What can a small protein built from three helices do with a surface that shows a broad, flat tryptophan, flanked by charged residues of both signs? The target is a DUF7668 domain-containing protein from Micrococcales, and the binder is a minibinder of 63 residues. Nothing here is measured: the structures are computed, and every reported effect rests on how a structure prediction model scores the interface.

Target sequence: MNVIRPPEGEEEGPIPLAWRPTLTAIVDSLVRRDPVVAQHLQDVERVSDAVRDQCVEALAAYGDIEFVRLPKSSWDSSVCQKWGDYWRCYIDLWTAQEGRSDLVLEVTARVTPNGFRFAVGSAYVP

Starting binder sequence: SEREERREKYIKPLIAAAEKLIAEGKVDPEEVHEIIKKAYEAKESDNYQKQFRKLLKIVEEAQ

Computed backbone of the complex, before any changes:
Amino acid sequence: MNVIRPPEGEEEGPIPLAWRPTLTAIVDSLVRRDPVVAQHLQDVERVSDAVRDQCVEALAAYGDIEFVRLPKSSWDSSVCQKWGDYWRCYIDLWTAQEGRSDLVLEVTARVTPNGFRFAVGSAYVP
Amino acid sequence: SEREERREKYIKPLIAAAEKLIAEGKVDPEEVHEIIKKAYEAKESDNYQKQFRKLLKIVEEAQ
């Protein structure tokens, strides 16, 4: 398994090491309920109020359960997959009470001249 | 169970979208139905989620 580069074919692969700090910051921002998701990250597209609200509502609706800062263990199960010219990342969210939840945060990654740009999609239970 | 209720909430609309695409002739019914069958037969969360993502990709790429 290659954690340096994202998967190029149709097969899913692990989240590249280089993406993990940004993806962690996005999750942590949602867990904190920041009014502007990941506001200080230049490689994250502005998250609309609608998208932020959907994600926060998904966390709240999951149950009487506390979501926590994204632990390193999430990378053992989180995957990404090539979708044409971009990747979809499926990030497993974790809780204080149950450990790994069934809830996933979907984030897209796109190539830019200077690296990658990320856009928050939605949170849901696959 | 609570996990089954959560899954039904999200997979049912995805299945409905896939069935609509089948009716429109845009996707292969045999491929879609096999994915759905494997999703419901899956015993482990990772196997279920993989089938969910396959279905999601078929539906979104066909739209």

The tryptophan is Trp83. Around it on the target lie the acids Glu12, Asp92 and Asp102, the bases Arg88 and Arg100, and a chain end formed by Tyr124, Val125 and Pro126. In the starting model, the binder meets this surface with helices 1 and 3. Its Lys57 and Glu60 cover Trp83, its Phe52 and Tyr48 lie against the chain end, and its Arg6 and Arg53 pair with Asp102 and Glu12.

## Position 56, leucine to arginine

Briefly: L56R and binding?

Prediction: no effect, so the working design stays as it is. Leu56, on helix 3, only grazes the target around Trp83 and Tyr90. Arg56 rests on the target's Tyr124 and Pro126 and hydrogen-bonds to the backbone of Val125. Meanwhile the binder's Arg6 gives up Asp102 for Glu98, and its Tyr48 leaves Pro126. Perhaps the gains and losses cancel.

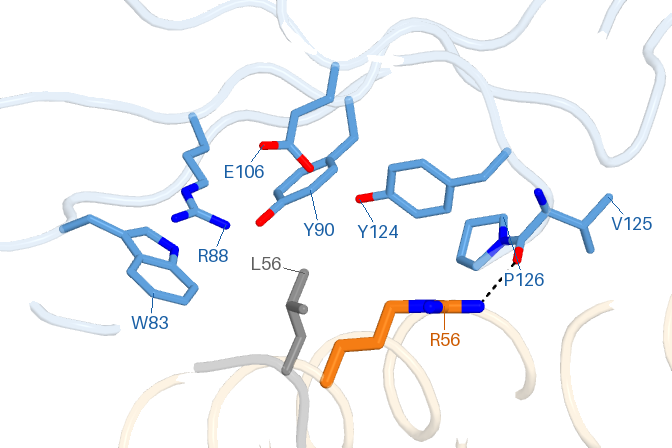
Close-up of L56R, with the old side chain in gray, the new one in orange and target residues Trp83, Arg88, Tyr90, Glu106, Tyr124, Val125 and Pro126 in blue. These views use one predicted model apiece and draw its polar contacts as dashes; the description keeps to bonds found in a majority of the models.

## Position 49, glutamine to lysine

Is the interaction with the target likely to be reinforced by Q49K?

Prediction: yes, likely reinforced, and the change is carried forward. Gln49, on helix 3, hydrogen-bonds to the target's Arg100 and touches Pro126. Lys49 keeps Pro126 but swaps the hydrogen bond for a salt bridge with Asp92. A positive charge probably suits this acidic patch better than a neutral amide.

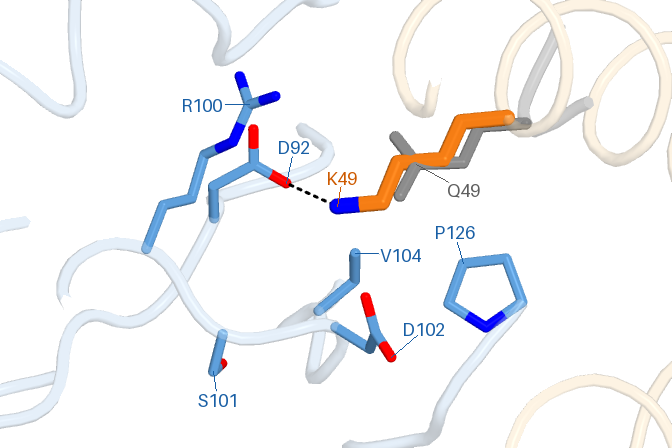
Close-up of Q49K with target residues Asp92, Arg100, Ser101, Asp102, Val104 and Pro126.

## Positions 48 and 60, tyrosine to leucine and glutamate to isoleucine

Where does the Y48L/E60I variant land relative to the working design?

Prediction: below it, so neither change is kept. Both positions are on helix 3. Tyr48 holds the target's Pro126 by contact and by a hydrogen bond to its backbone; Leu48 merely brushes it. Glu60 covers Trp83 and pairs with Arg88; Ile60 keeps only the tryptophan. Lost polar contacts may explain the drop, but the pair cannot say which change matters.

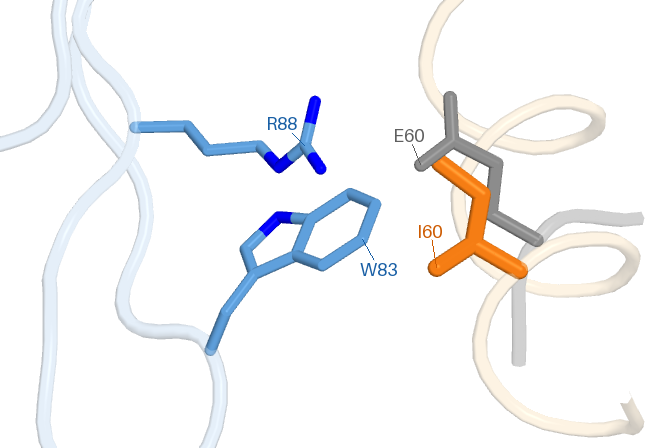
Close-up of E60I with target residues Trp83 and Arg88.

## Positions 3 and 39, arginine to lysine and alanine to tyrosine

Does the R3K/A39Y variant bind the target less well than the working design?

Prediction: no, it binds better, and both changes are carried forward. On helix 1, Arg3 forms salt bridges with the target's Glu98 and Asp102, while Lys3 only skims them. On helix 2, Ala39 has no steady contact, while Tyr39 lies against Pro126 and hydrogen-bonds to its backbone. The new aromatic contact may outweigh the weaker charge pairing, though the two changes are not tested apart.

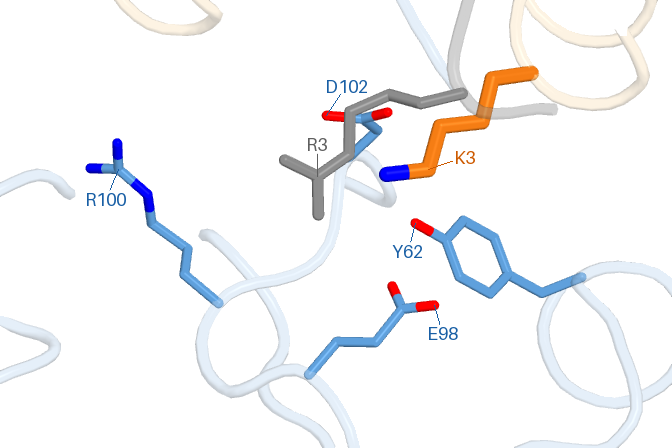
Close-up of R3K with target residues Tyr62, Glu98, Arg100 and Asp102.

## Position 60, glutamate to aspartate

Is the E60D variant going to bind the target worse?

Prediction: yes, worse, and Glu60 stays. Yet Asp60, one carbon shorter, still touches the target's Trp83 and still pairs with Arg88, just as Glu60 does. The contacts do not explain this result.

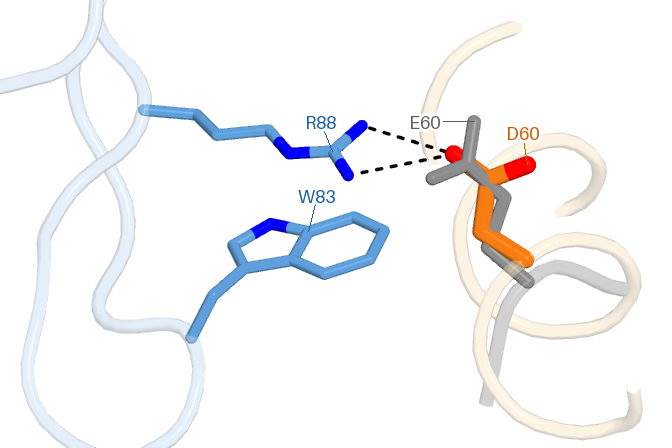
Close-up of E60D with target residues Trp83 and Arg88.

## Positions 3 and 57, lysine to arginine and lysine to proline

Predict the outcome of K3R/K57P on complex formation with the target.

Prediction: complex formation is strongly disfavoured, and the working design is unchanged. Arg3 regains salt bridges with the target's Glu98 and Asp102. On helix 3, Lys57 touches Gln81 and Trp83 and hydrogen-bonds to the backbone of Lys82; Pro57 keeps only Trp83. Proline generally disrupts helices, so K57P is the likelier culprit, but the pair does not prove it.

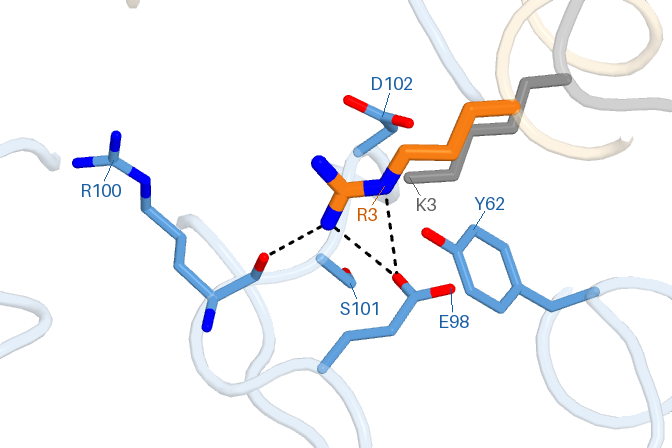
Close-up of K3R with target residues Tyr62, Glu98, Arg100, Ser101 and Asp102.

## Position 53, arginine to lysine

Briefly: R53K and binding?

Prediction: it is badly impaired, and Arg53 stays. Arg53, on helix 3, forms a salt bridge with the target's Glu12 and lies against Glu12, Val79 and Tyr90. Lys53 keeps the salt bridge and Tyr90 but loses Val79. The charge is preserved, so charge alone is probably not enough here; arginine's larger, flatter end group may matter too.

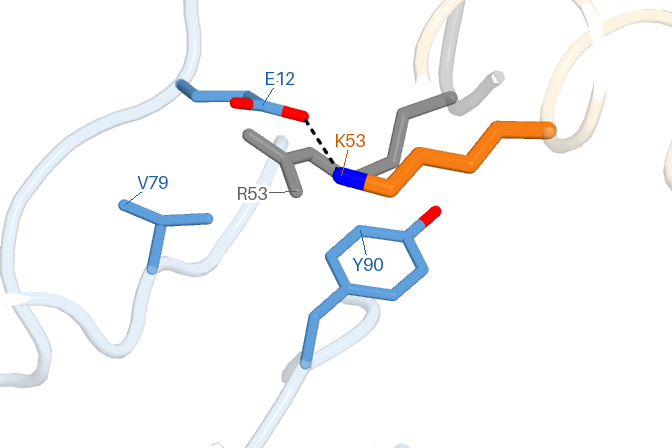
Close-up of R53K with target residues Glu12, Val79 and Tyr90.

## Position 56, leucine to tyrosine

Is the interaction with the target likely to be reinforced by L56Y?

Prediction: no, likely undermined, and by a large margin, so Leu56 stays. Tyr56 settles firmly on the target's Trp83, which Leu56 only grazes. Elsewhere, however, the binder's Arg53 loses Val79, Lys57 loses Gln81 and Ser45 loses its hydrogen bond to Arg100. A bulky, rigid ring may disturb its neighbours, where a flexible arginine was tolerated in an earlier working design.

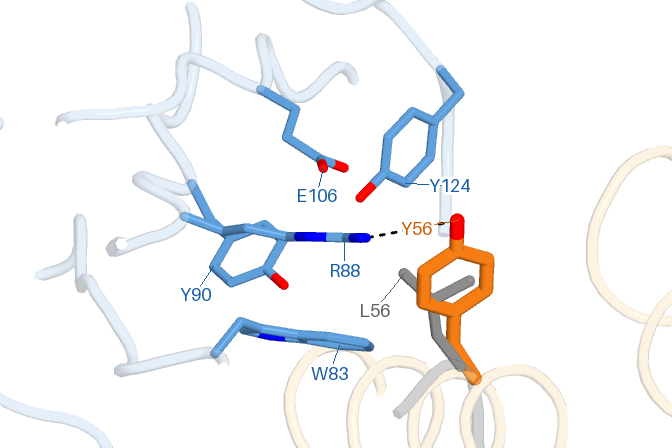
Close-up of L56Y with target residues Trp83, Arg88, Tyr90, Glu106 and Tyr124.

## Positions 6 and 45, arginine to glutamine and serine to valine

Where does the R6Q/S45V variant land relative to the working design?

Prediction: on par, so neither change is adopted. On helix 1, Arg6 touches the target's Tyr62 and Val125 and hydrogen-bonds to the backbone of Tyr62; Gln6 keeps only Val125. On helix 3, Ser45 hydrogen-bonds to Arg100, while Val45 only grazes it. These losses seem affordable, perhaps because Lys3 now reaches Tyr62.

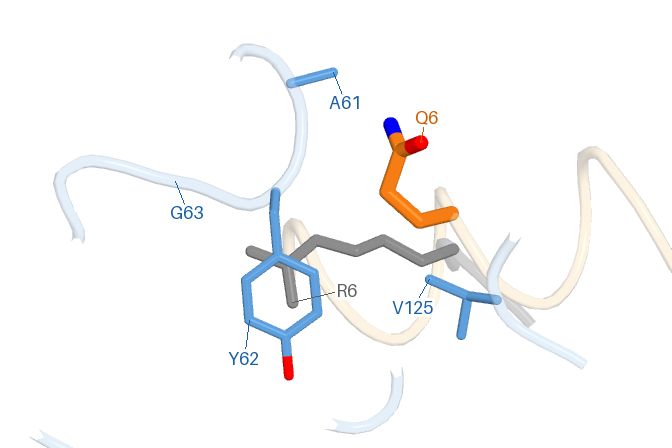
Close-up of R6Q with target residues Ala61, Tyr62, Gly63 and Val125.

## Position 53, arginine to leucine

Does the R53L variant bind the target less well than the working design?

Prediction: yes, much less well, and Arg53 stays. Leu53 still touches the target's Tyr90 but loses Val79 and the salt bridge with Glu12. An oily side chain cannot answer Glu12's negative charge, which is a probable part of the cost. The binder's Tyr39 also lets go of Pro126.

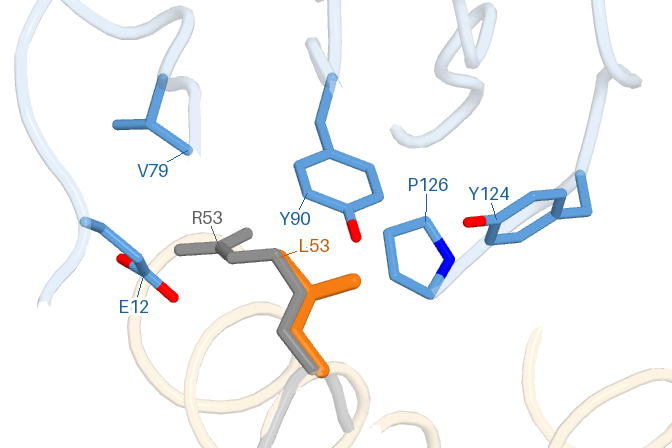
Close-up of R53L with target residues Glu12, Val79, Tyr90, Tyr124 and Pro126.

## Position 60, glutamate to serine

Is the E60S variant going to bind the target worse?

Prediction: no, about equally, and the working design keeps Glu60. Ser60 still touches the target's Trp83 but has no charge to pair with Arg88, and the binder's Lys57 loses its hydrogen bond to the backbone of Lys82. The salt bridge with Arg88 therefore seems dispensable, which leaves the poorer showing of aspartate here unexplained.

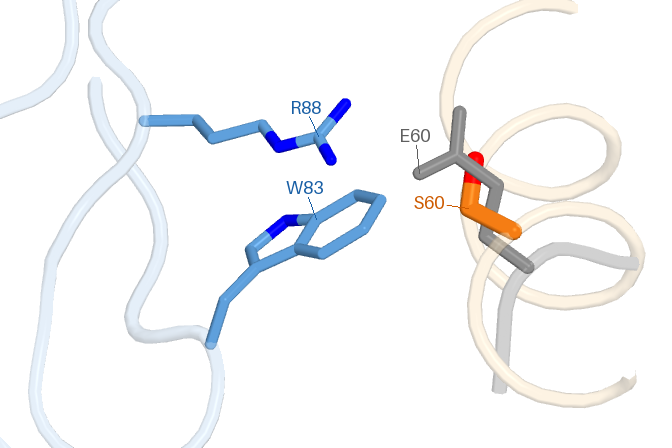
Close-up of E60S with target residues Trp83 and Arg88.

## Position 50, lysine to arginine

Predict the outcome of K50R on complex formation with the target.

Prediction: complex formation is left unaffected, and Lys50 stays. This helix 3 position sits at the rim, where lysine and arginine alike make only marginal contact with the target's Glu12. Both carry a positive charge, so little probably changes.

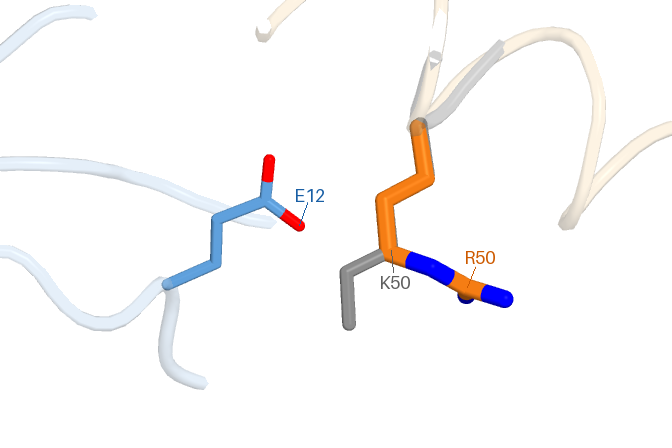
Close-up of K50R with target residue Glu12.

## Positions 48 and 52, tyrosine to leucine and phenylalanine to isoleucine

Briefly: Y48L/F52I and binding?

Prediction: it is badly impaired, and neither change is kept. Tyr48 hydrogen-bonds to the target's Asp102 and touches Pro126; Leu48 has no steady contact. Phe52, also on helix 3, lies against Tyr124 and Pro126; Ile52 keeps only the proline. Two aromatic rings vanish at once, a plausible cause, but the loss cannot be divided between them.

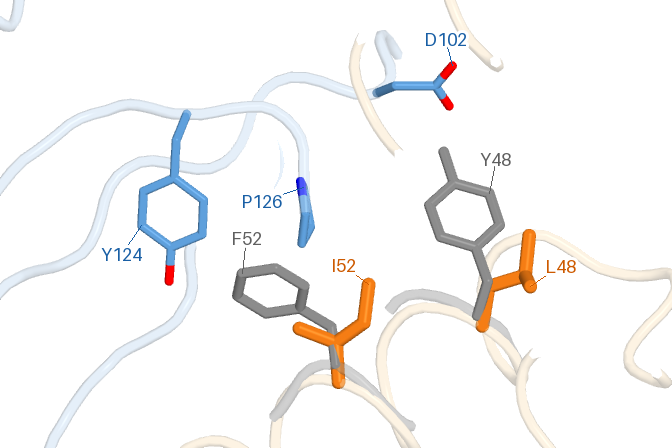
Close-up of Y48L/F52I with target residues Asp102, Tyr124 and Pro126.

## Positions 6 and 49, arginine to glutamate and lysine to glutamate

Is the interaction with the target likely to be reinforced by R6E/K49E?

Prediction: no, likely undermined, and severely, so both changes are dropped. Arg6 holds the target's Tyr62 and Val125; Lys49 pairs with Asp92, hydrogen-bonds to the backbone of Ser101 and touches Asp102, Val104 and Pro126. With two glutamates instead, the model no longer places the binder reliably, so there are no new contacts to read. Negative charge facing the target's acids probably repels, though the two changes are not separated.

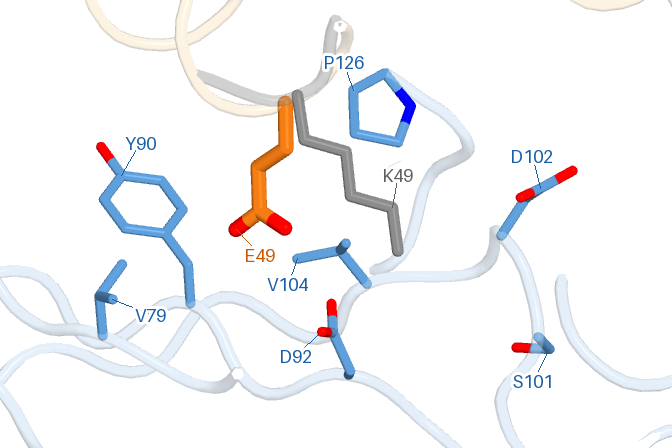
Close-up of K49E, with the variant laid onto the earlier design's pose, and target residues Val79, Tyr90, Asp92, Ser101, Asp102, Val104 and Pro126.

## Positions 39 and 52, tyrosine to alanine and phenylalanine to tyrosine

Where does the Y39A/F52Y variant land relative to the working design?

Prediction: on par, so neither change is adopted. Ala39 gives up the contact and hydrogen bond that Tyr39 makes with the target's Pro126. Tyr52 stays on Pro126 but leaves Tyr124, while the binder's Tyr10 moves onto Pro126. That replacement contact may compensate; either way, Tyr39 does not look essential.

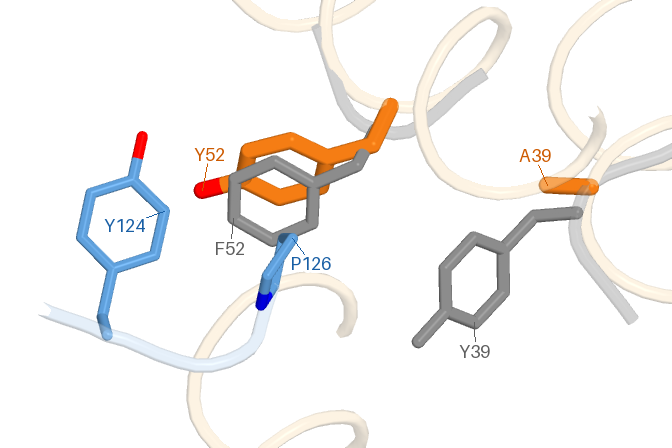
Close-up of Y39A/F52Y with target residues Tyr124 and Pro126.

## Position 53, arginine to valine

Does the R53V variant bind the target less well than the working design?

Prediction: yes, much less well, and Arg53 stays. Val53 touches only the target's Tyr90, losing Val79 and the salt bridge with Glu12. The binder's Lys49 also loses several contacts, including Asp102 and Val104. A short, uncharged side chain probably can neither reach nor neutralise Glu12.

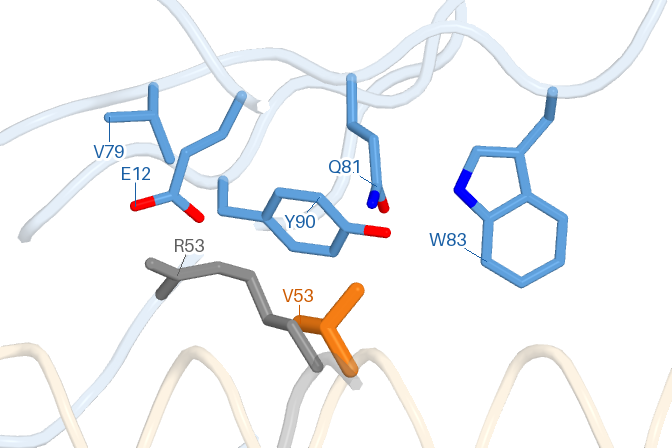
Close-up of R53V with target residues Glu12, Val79, Gln81, Trp83 and Tyr90.

## Position 52, phenylalanine to methionine

Is the F52M variant going to bind the target worse?

Prediction: yes, far worse, and Phe52 stays. Met52 still meets the target's Pro126 but no longer Tyr124. Methionine is oily and of similar length, so what is missing is probably the aromatic ring.

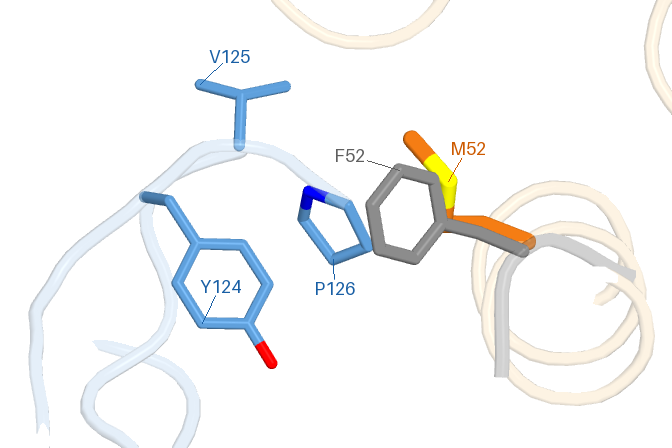
Close-up of F52M with target residues Tyr124, Val125 and Pro126.

## Position 48, tyrosine to arginine

Predict the outcome of Y48R on complex formation with the target.

Prediction: complex formation is favoured, and the change is carried forward. Tyr48 hydrogen-bonds to the target's Asp102 and lies against Pro126. Arg48 forms a salt bridge with Asp102 and hydrogen-bonds to the backbone of Pro126. Matching the acid with a full positive charge probably helps, even though Tyr39 loses its own hydrogen bond to Pro126.

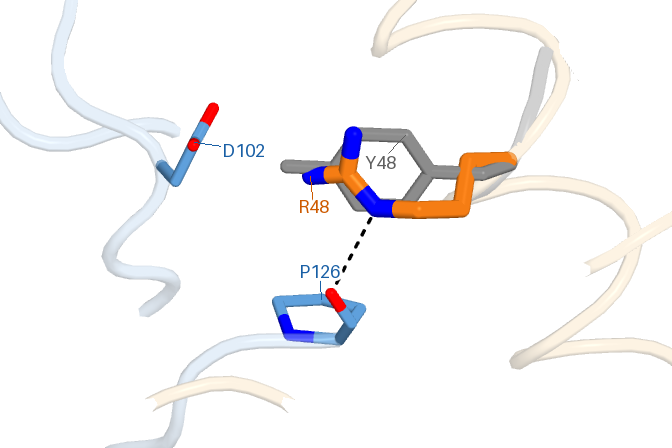
Close-up of Y48R with target residues Asp102 and Pro126.

## Position 52, phenylalanine to tyrosine

Briefly: F52Y and binding?

Prediction: no effect, and Phe52 stays. Tyr52 rests on the target's Tyr124 and Pro126 exactly as Phe52 does. The aromatic ring is retained, and the added hydroxyl seems neither to help nor to hurt.

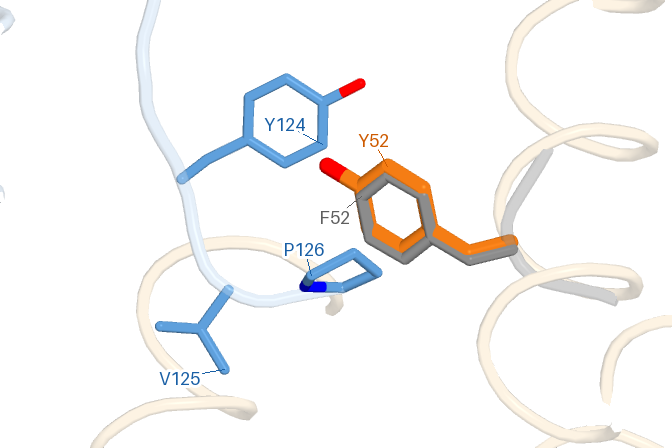
Close-up of F52Y with target residues Tyr124, Val125 and Pro126.

## The design that emerges

The best design overall is the one that takes up Y48R. It differs from the start by R3K, A39Y, Y48R and Q49K, and is predicted to bind far better than the start.

Final binder sequence: SEKEERREKYIKPLIAAAEKLIAEGKVDPEEVHEIIKKYYEAKESDNRKKQFRKLLKIVEEAQ

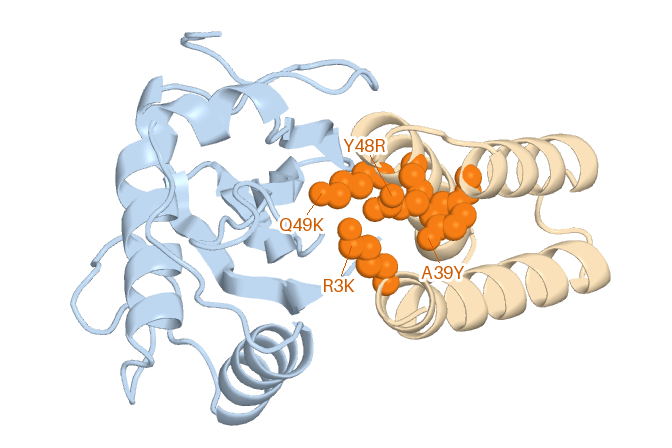
The whole final complex, with the target in pale blue, the binder in pale orange and the side chains that differ from the start as orange spheres.

## What this target wants from a binder

What, then, do the predictions favor? Above all, a third helix that carries the interface. At position 53 they favor arginine, facing the target's Glu12, Val79 and Tyr90: lysine, leucine and valine all fare far worse. At position 52 they favor an aromatic ring against Tyr124 and Pro126. Phenylalanine and tyrosine serve equally, methionine does not, and isoleucine fails in company with Y48L.

Near the acids Asp92 and Asp102, they favor positive charge: lysine at 49 and arginine at 48. Glutamate at 49 is best avoided, though it was tried only alongside R6E. Leucine at 48 appears only in pairs that lose.

Around Trp83, the advice is more cautious. Lysine at 57 is worth keeping, and proline there is a poor bet, though K57P came with K3R. At 60, glutamate and serine rank alike and aspartate ranks lower, for no visible reason. At 56, tyrosine is best avoided, while arginine was neutral in the starting design.

Elsewhere there is latitude. Arg6 and Ser45 can change together to glutamine and valine at no predicted cost, and Lys50 can become arginine. The gain from R3K/A39Y remains a joint one: neither change has been credited alone, and losing Tyr39 alongside F52Y costs nothing noticeable.